The target is a Serratia protein that contains a bacteriophage P22 antirepressor C-terminal domain. Its binding site spans helices and loops, mixing nonpolar side chains with polar and charged ones.

Target sequence: MLGALPKAVKNKPTKECMAMDNTQPKNYRKVMSILGISSKSDLDIVVGYLASMLKSESQEYKSQRERISKIITSQDTPRSTQFSDEELCKLGWLWHIANMVVDDIAQIYPLLKAAEHRMAPRFYSIIHEYPRTINEAKRMLRRETMHITYSPFEDNNWSRMLPHLRKE

Starting minibinder, 78 residues in three helices: SKKADEEIDKLYNLFVRALEKIDMDDSLSKEEKVDMLYILGELYVEDMDELEKEGNVDVSKYMEAFDKFLNEVIKKNQ

Backbone model:
Amino acid sequence: MLGALPKAVKNKPTKECMAMDNTQPKNYRKVMSILGISSKSDLDIVVGYLASMLKSESQEYKSQRERISKIITSQDTPRSTQFSDEELCKLGWLWHIANMVVDDIAQIYPLLKAAEHRMAPRFYSIIHEYPRTINEAKRMLRRETMHITYSPFEDNNWSRMLPHLRKE
Amino acid sequence: SKKADEEIDKLYNLFVRALEKIDMDDSLSKEEKVDMLYILGELYVEDMDELEKEGNVDVSKYMEAFDKFLNEVIKKNQ
């Protein structure tokens, strides 16, 4: 089962990628033909350029690993909110329910529009206005609940809600 | 074993939190997010393999759980 994760190793430069095979006259001419290069000194320049690019990509990769390691280990500033963790869970559920209600209203709206029902303009306004406020609440709740840990194998109010809150 | 399970849960949640921070960062392009997420996955495998060796425990379901999250976010940005 370990083969399901993206294998970041396949995106790394390998020793094979950094070494050009120029030990055979046939390969030398083939490489020059493919690259459109007419002299060996020009080939040496291109090889030097590619080696420099691979070194720069390796340095960029190392820098990105360090940046991401800092993200992983960083401690968030302690929050000063007055809400308990249980209260935050209830607020997260309120947000989740609001999303589901707006989705349901959006599914019903075409019927109201077709019937020229007097509530159709109001339902239209809900569909187009309320998501902005709901998305603002999402951002605030993501910030306030970042300290919450849960197991993906437990079935509780956090594990049912947080995956929805923490995705786009 | 109970202590090992707690350490695995802690590590999993640290990486889920990092995934969310990358996903939520509006200063990053979709391409930058995908690049960082692949590296995050590599670091996750490295750290979970180390915990598995040290604790003599099976981390495979944590690997599967994180892989699901990671690929979902990567796909969204492709």
């Amino acid at each position: 089962m370990l083969g399901a994760l993206p294998k970041a190793v396949k995106n790394k430069p390998t020793k094979e990628c950094m070494a050009m095979d120029n030990t055979q006259p046939k390969n030398y001419r083939k490489v020059m033909s493919i690259l459109g290069i007419s002299s060996k000194s020009d080939l040496d320049i291109v090889v030097g350029y590619l080696a420099s690019m691979l070194k720069s990509e390796s340095q960029e990769y190392k820098s990105q690993r360090e940046r991401i390691s800092k993200i992983i280990t960083s401690q968030d500033t302690p929050r000063s909110t007055q809400f308990s963790d249980e209260e935050l869970c209830k607020l997260g559920w309120l947000w989740h329910i609001a999303n589901m209600v707006v989705d349901d209203i959006a599914q019903i709206y075409p019927l109201l529009k077709a019937a020229e029902h007097r509530m159709a303009p109001r339902f239209y306004s809900i569909i187009h206005e309320y998501p902005r406020t709901i998305n603002e609440a999402k951002r605030m709740l993501r910030r306030e609940t970042m300290h919450i840990t849960y197991s993906p194998f437990e079935d509780n109010n956090w594990s049912r809600m947080l995956p929805h809150l923490r995705k786009e | 074993s109970k202590k090992a399970d707690e350490e695995i849960d802690k590590l999993y949640n640290l990486f889920v939190r990092a995934l969310e921070k990358i996903d939520m960062d509006d200063s990053l392009s979709k391409e930058e997010k995908v690049d960082m997420l692949y590296i995050l996955g590599e670091l996750y495998v490295e750290d979970m393999d180390e915990l598995e060796k040290e604790g003599n425990v099976d981390v495979s379901k944590y690997m599967e759980a994180f892989d699901k999250f990671l690929n979902e976010v990567i796909k969204k940005n492709q």

All structures and effects on binding here are computational judgments of a modelled interface, with nothing measured. Each mutant is made from the best binder so far, called the baseline, and compared with it.

## Mutant 1

What does E20D do by shortening an acidic side chain in binder helix 1?

Prediction: The mutant is predicted to bind more tightly and becomes the baseline. Asp20 forms a salt bridge with target Arg142 and rests against target Arg166. The starting binder cannot be placed reliably, so there are no earlier contacts to explain the gain.

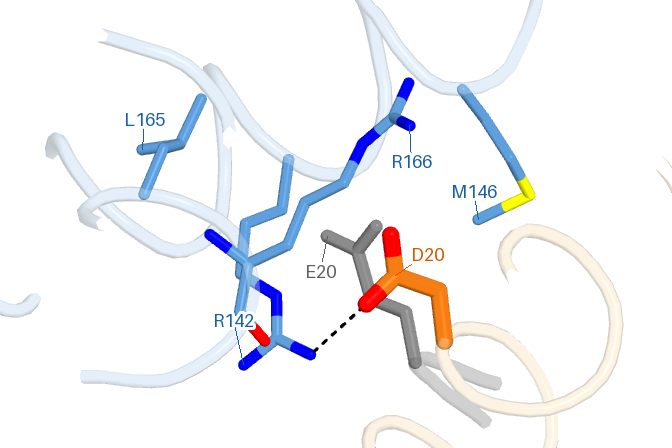
E20D, with the old side chain gray, the new one orange, and target Arg142, Met146, Leu165 and Arg166 blue. Throughout, dashed lines are the polar contacts of just the one model drawn; the discussion ignores those that don't recur across predictions.

## Mutant 2

How does F15H+M63L+F69E, spanning helices 1 and 3, fare?

Prediction: Modelled binding is about the same, and the baseline stays. His15 keeps the contact Phe15 makes with target Ile72, while binder position 63 hardly engages either way. Glu69 gives up Phe69's packing against target Pro163 and Lys167. Opposing effects could be cancelling.

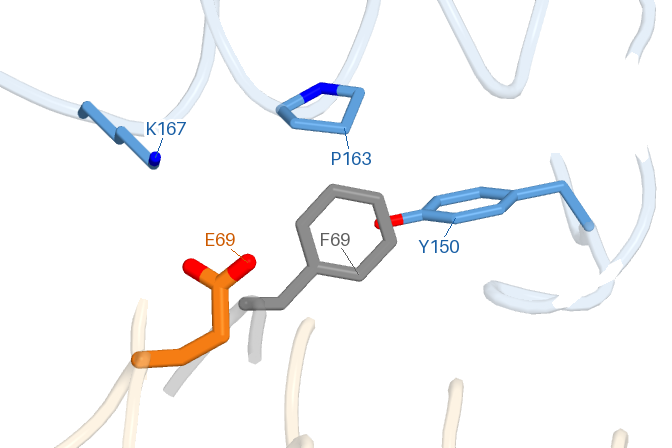
F69E beside target Tyr150, Pro163 and Lys167.

## Mutant 3

What if Y38R swaps a ring for a positive charge in helix 2?

Prediction: No real change in binding is expected, and the mutation is dropped. Neither Tyr38 nor Arg38 touches the target consistently in these models, which may explain the indifference.

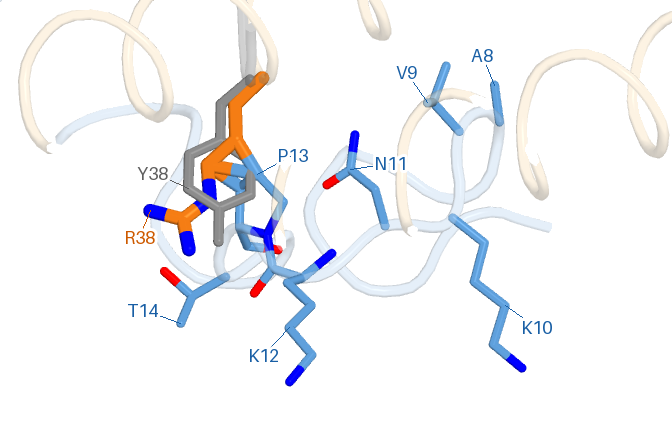
Y38R with the target stretch from Ala8 to Thr14.

## Mutant 4

What does F15H do alone?

Prediction: Tighter binding is predicted, and His15 joins the baseline. Both rings lie against target Ile72, so that contact does not explain why the smaller, more polar one does better. Elsewhere, binder Asp9 meets target Ser151, and binder Lys21 switches from the side chains of target Ser74 and Asp76 to their backbone. Binder Arg17 loses its salt bridge to that aspartate.

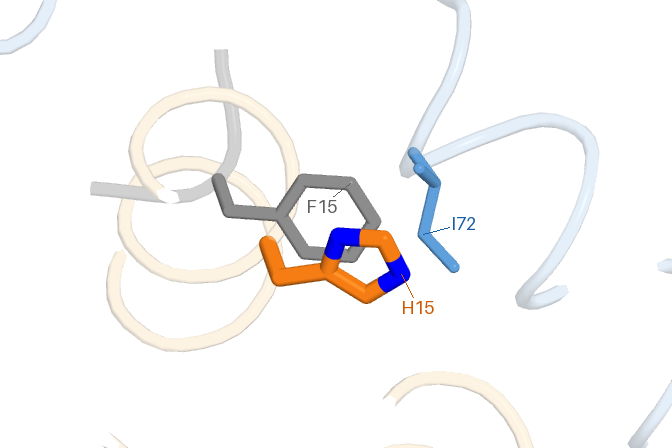
F15H next to target Ile72.

## Mutant 5

What comes of enlarging three side chains with Y12W+D20E+D67E?

Prediction: The mutant is predicted to bind about as tightly, leaving the baseline in place. Trp12 sits on target Pro152 as Tyr12 does. Glu20 keeps the salt bridge to target Arg142 and also reaches target Arg166. In helix 3, Glu67 trades a salt bridge with target Lys30 for contact with target Leu2.

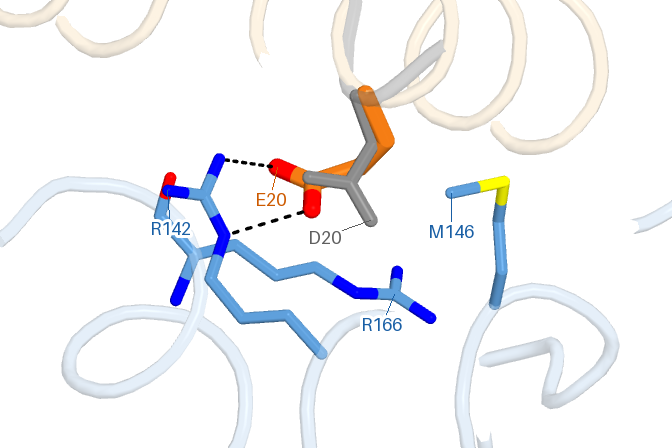
D20E among target Arg142, Met146 and Arg166.

## Mutant 6

Does K61R, exchanging positive residues in helix 3, alter binding?

Prediction: Computed binding is essentially unchanged, so the baseline keeps Lys61. Either long side chain leans on target Phe153, apparently doing the same job.

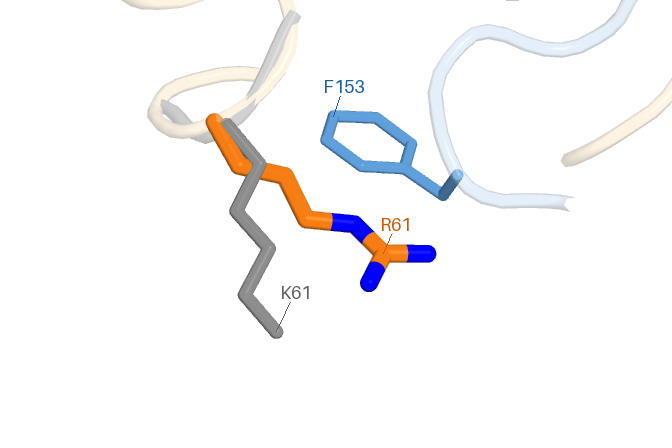
K61R beside target Phe153.

## Mutant 7

How does the binder respond to F69K in helix 3?

Prediction: It is predicted to bind more weakly, and Phe69 stays. The ring lies against target Arg166 and Lys167, whereas Lys69 finds no lasting partner. The binder shifts, and its Asp20 loses the salt bridge to target Arg142. A ring can cover the hydrocarbon stems of basic residues, which probably suits this patch better than another positive charge.

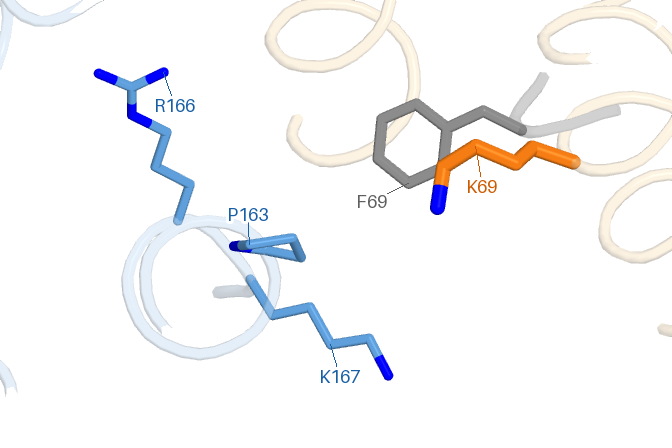
F69K with target Pro163, Arg166 and Lys167.

## Mutant 8

What follows from D5K+V16M+K61R, in helices 1 and 3?

Prediction: This combination is predicted to bind more tightly, and all three mutations carry forward. Where Asp5 has no stable contact, Lys5 hydrogen-bonds to target Ser151 and forms a salt bridge with target Glu154. Binder position 16 only grazes the target before and after, and Arg61 remains on target Phe153. The charge reversal is a plausible contributor, but no mutant isolates it.

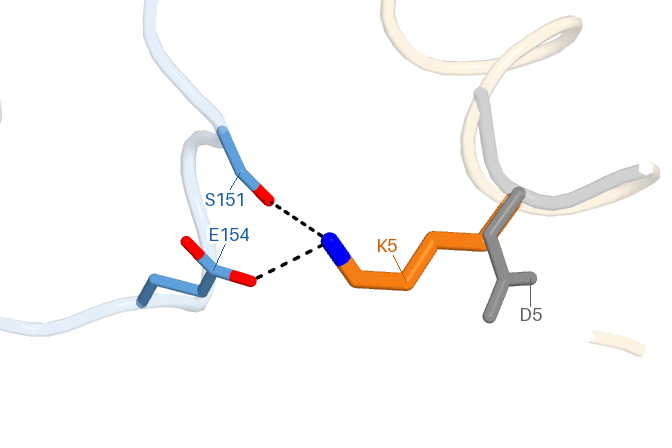
D5K near target Ser151 and Glu154.

## Mutant 9

What does the nonpolar swap M36L do in helix 2?

Prediction: Much weaker binding is predicted, so Met36 is retained. Methionine lies across target Arg67 and Ile68; leucine keeps the latter but meets target Gln64 in place of the arginine. Its shorter, branched shape may fit this surface poorly, although the contact change looks modest for so large a loss.

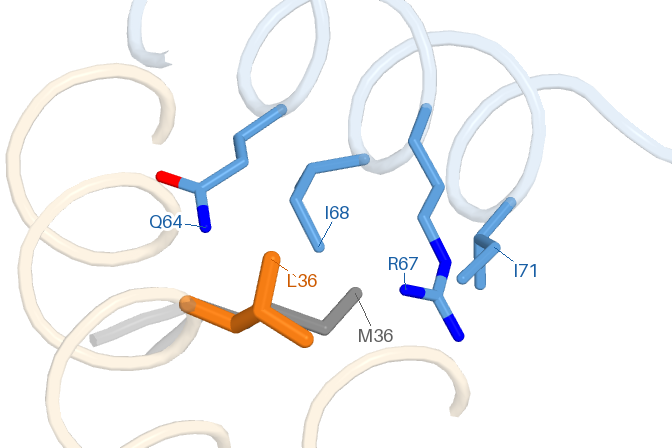
M36L with target Gln64, Arg67, Ile68 and Ile71.

## Mutant 10

And M36R, which puts a long, charged chain there?

Prediction: This mutant is predicted to bind far more weakly and is set aside. Arg36 still touches target Ile68 and hydrogen-bonds to target Gln64, but brings its positive charge close to target Arg67. Repulsion probably replaces methionine's neutral packing.

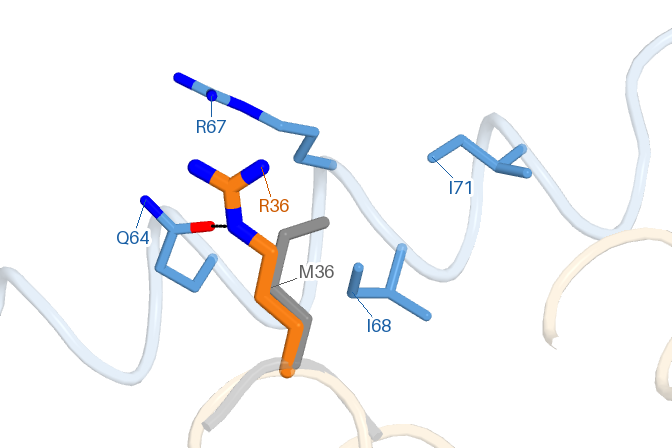
M36R with target Gln64, Arg67, Ile68 and Ile71.

## Mutant 11

What happens when M24Y places a ring near the end of helix 1?

Prediction: The binder is expected to bind much more weakly, and the baseline stands. Met24 nestles among target Arg139, Arg142 and Arg143, its backbone hydrogen-bonding to the first. Tyr24 keeps only Arg142 of these and touches target Glu168. A rigid ring seems unable to settle where flexible methionine does.

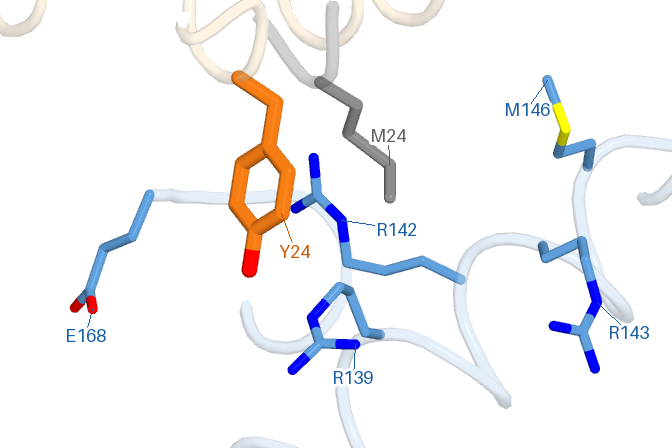
M24Y amid target Arg139, Arg142, Arg143 and Glu168.

## Mutant 12

What is the effect of E46T, removing a charge from helix 2?

Prediction: Modelled binding is far weaker, so Glu46 remains. Glutamate forms a salt bridge with target Arg65, which the short, neutral threonine only brushes. Losing that pair is the likely cause.

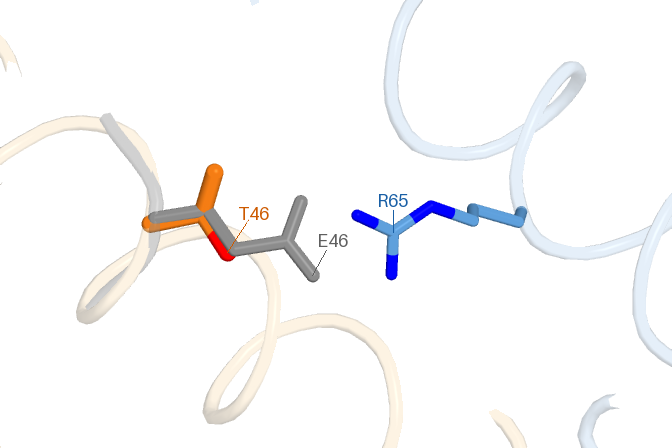
E46T beside target Arg65.

## Mutant 13

How does Y38R fare on the present baseline?

Prediction: Binding is again predicted to be about the same, and Tyr38 stays. This time tyrosine rests on target Gly48 and Tyr49, while arginine makes no persistent contact. Binder Glu42 also lets go of target Tyr49 and Ser52, suggesting that this patch contributes little.

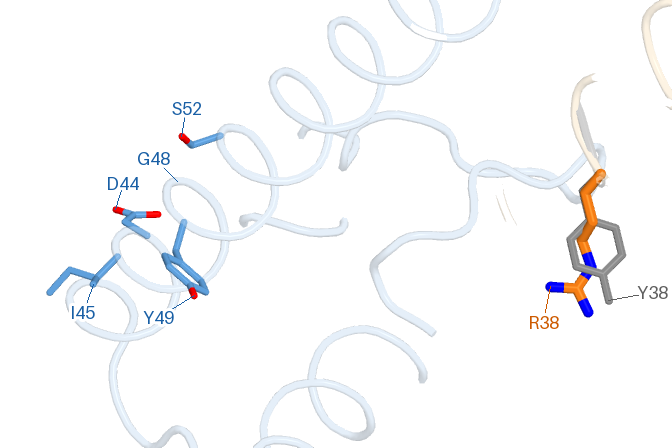
Y38R with target Ile45, Gly48, Tyr49 and Ser52.

## Mutant 14

What does M24Q do with a polar side chain of similar length?

Prediction: The mutant is predicted to bind much more weakly and is not kept. Gln24 hydrogen-bonds to target Arg142 and the backbone of target Arg166, but abandons methionine's packing in the arginine cluster. Binder Asp20 also loses its salt bridge. Together with M24Y, this suggests that the position needs to be both flexible and nonpolar.

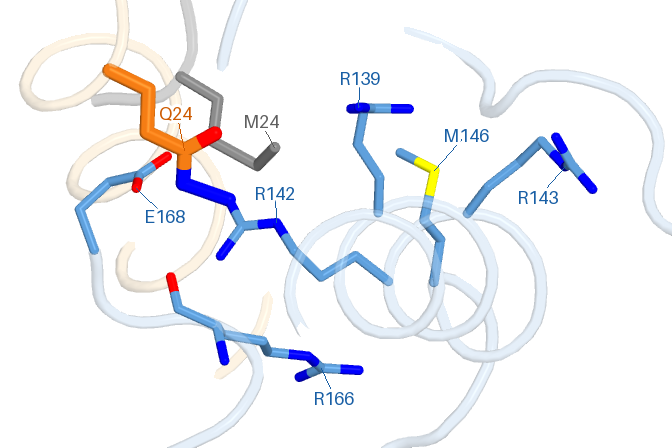
M24Q amid target Arg139, Arg142, Arg143, Arg166 and Glu168.

## Mutant 15

What if Y62K replaces a ring in helix 3 with lysine?

Prediction: Far weaker binding is computed, and the baseline keeps Tyr62. Its ring packs against Pro152 and Phe153 in a target loop, where Lys62 gains no hold. The binder moves, parting its Lys5 from target Glu154 and its Asp9 from target Ser151. The ring probably anchors the binder to this loop.

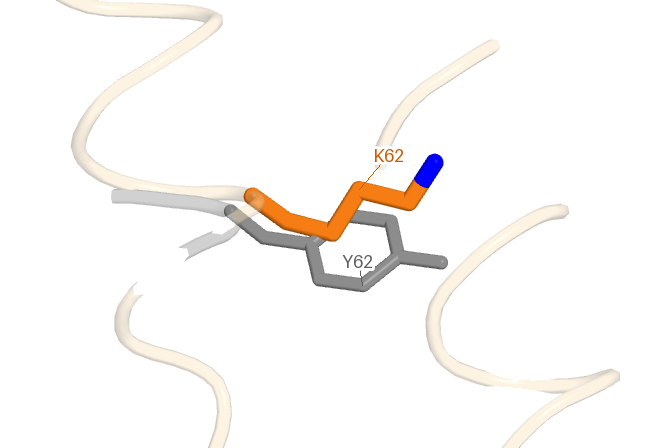
Y62K, with the old binder laid onto the new pose and no target residue near enough to draw.

## Mutant 16

What does D20E do alone, restoring the starting residue?

Prediction: It is predicted to bind more tightly and becomes the baseline. Glu20 preserves Asp20's salt bridge to target Arg142 and contact with target Met146, while extending to target Arg166. Binder Tyr12 also gains a hydrogen bond to target Tyr150. Extra reach may help here, but Asp is favored in mutant 1 and the combination in mutant 5 is neutral, so the preferred length seems to depend on the surrounding sequence.

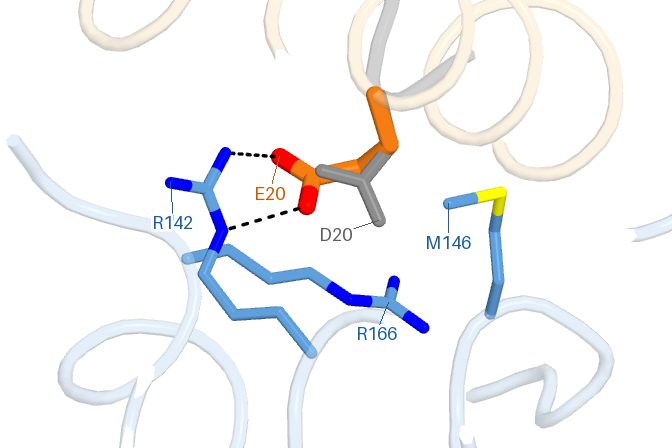
D20E among target Arg142, Met146 and Arg166.

## What the predictions favor

The best design overall is mutant 16: SKKAKEEIDKLYNLHMRALEKIDMDDSLSKEEKVDMLYILGELYVEDMDELEKEGNVDVSRYMEAFDKFLNEVIKKNQ

It differs from the start by D5K+F15H+V16M+K61R and is predicted to bind far more tightly, with a confidently modelled interface.

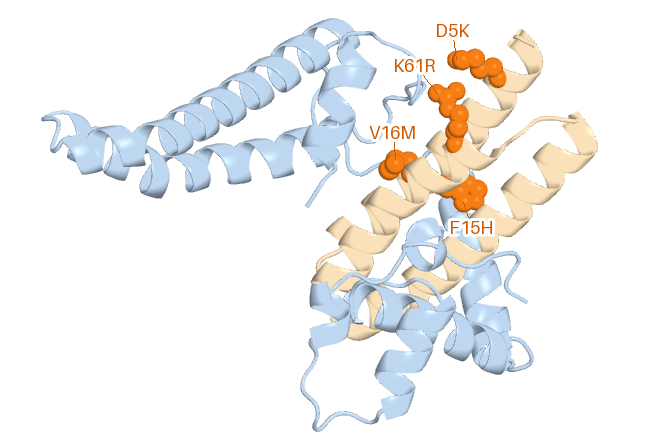
The final complex, with the target pale blue, the binder pale orange, and the side chains of D5K+F15H+V16M+K61R as orange spheres.

The predictions favor flexible, nonpolar side chains beside this target's helical arginines: binder Met24 against target Arg139, Arg142 and Arg143, and binder Met36 against target Arg67 and Ile68. They also favor aromatic rings in helix 3, with Tyr62 on target Pro152 and Phe153, and Phe69 on target Pro163, Arg166 and Lys167.

Acidic binder residues suit position 46, facing target Arg65, and position 20, facing target Arg142, where both lengths are worth trying. Histidine is preferred to phenylalanine at binder position 15. Binder Lys5 complements target Glu154, though its support comes only from a combination. Binder positions 38 and 61 tolerate arginine.

The changes to avoid in the binder, by these predictions, are a ring or polar group at 24, branching or positive charge at 36, loss of the acid at 46, and lysine in place of the ring at 62 or 69.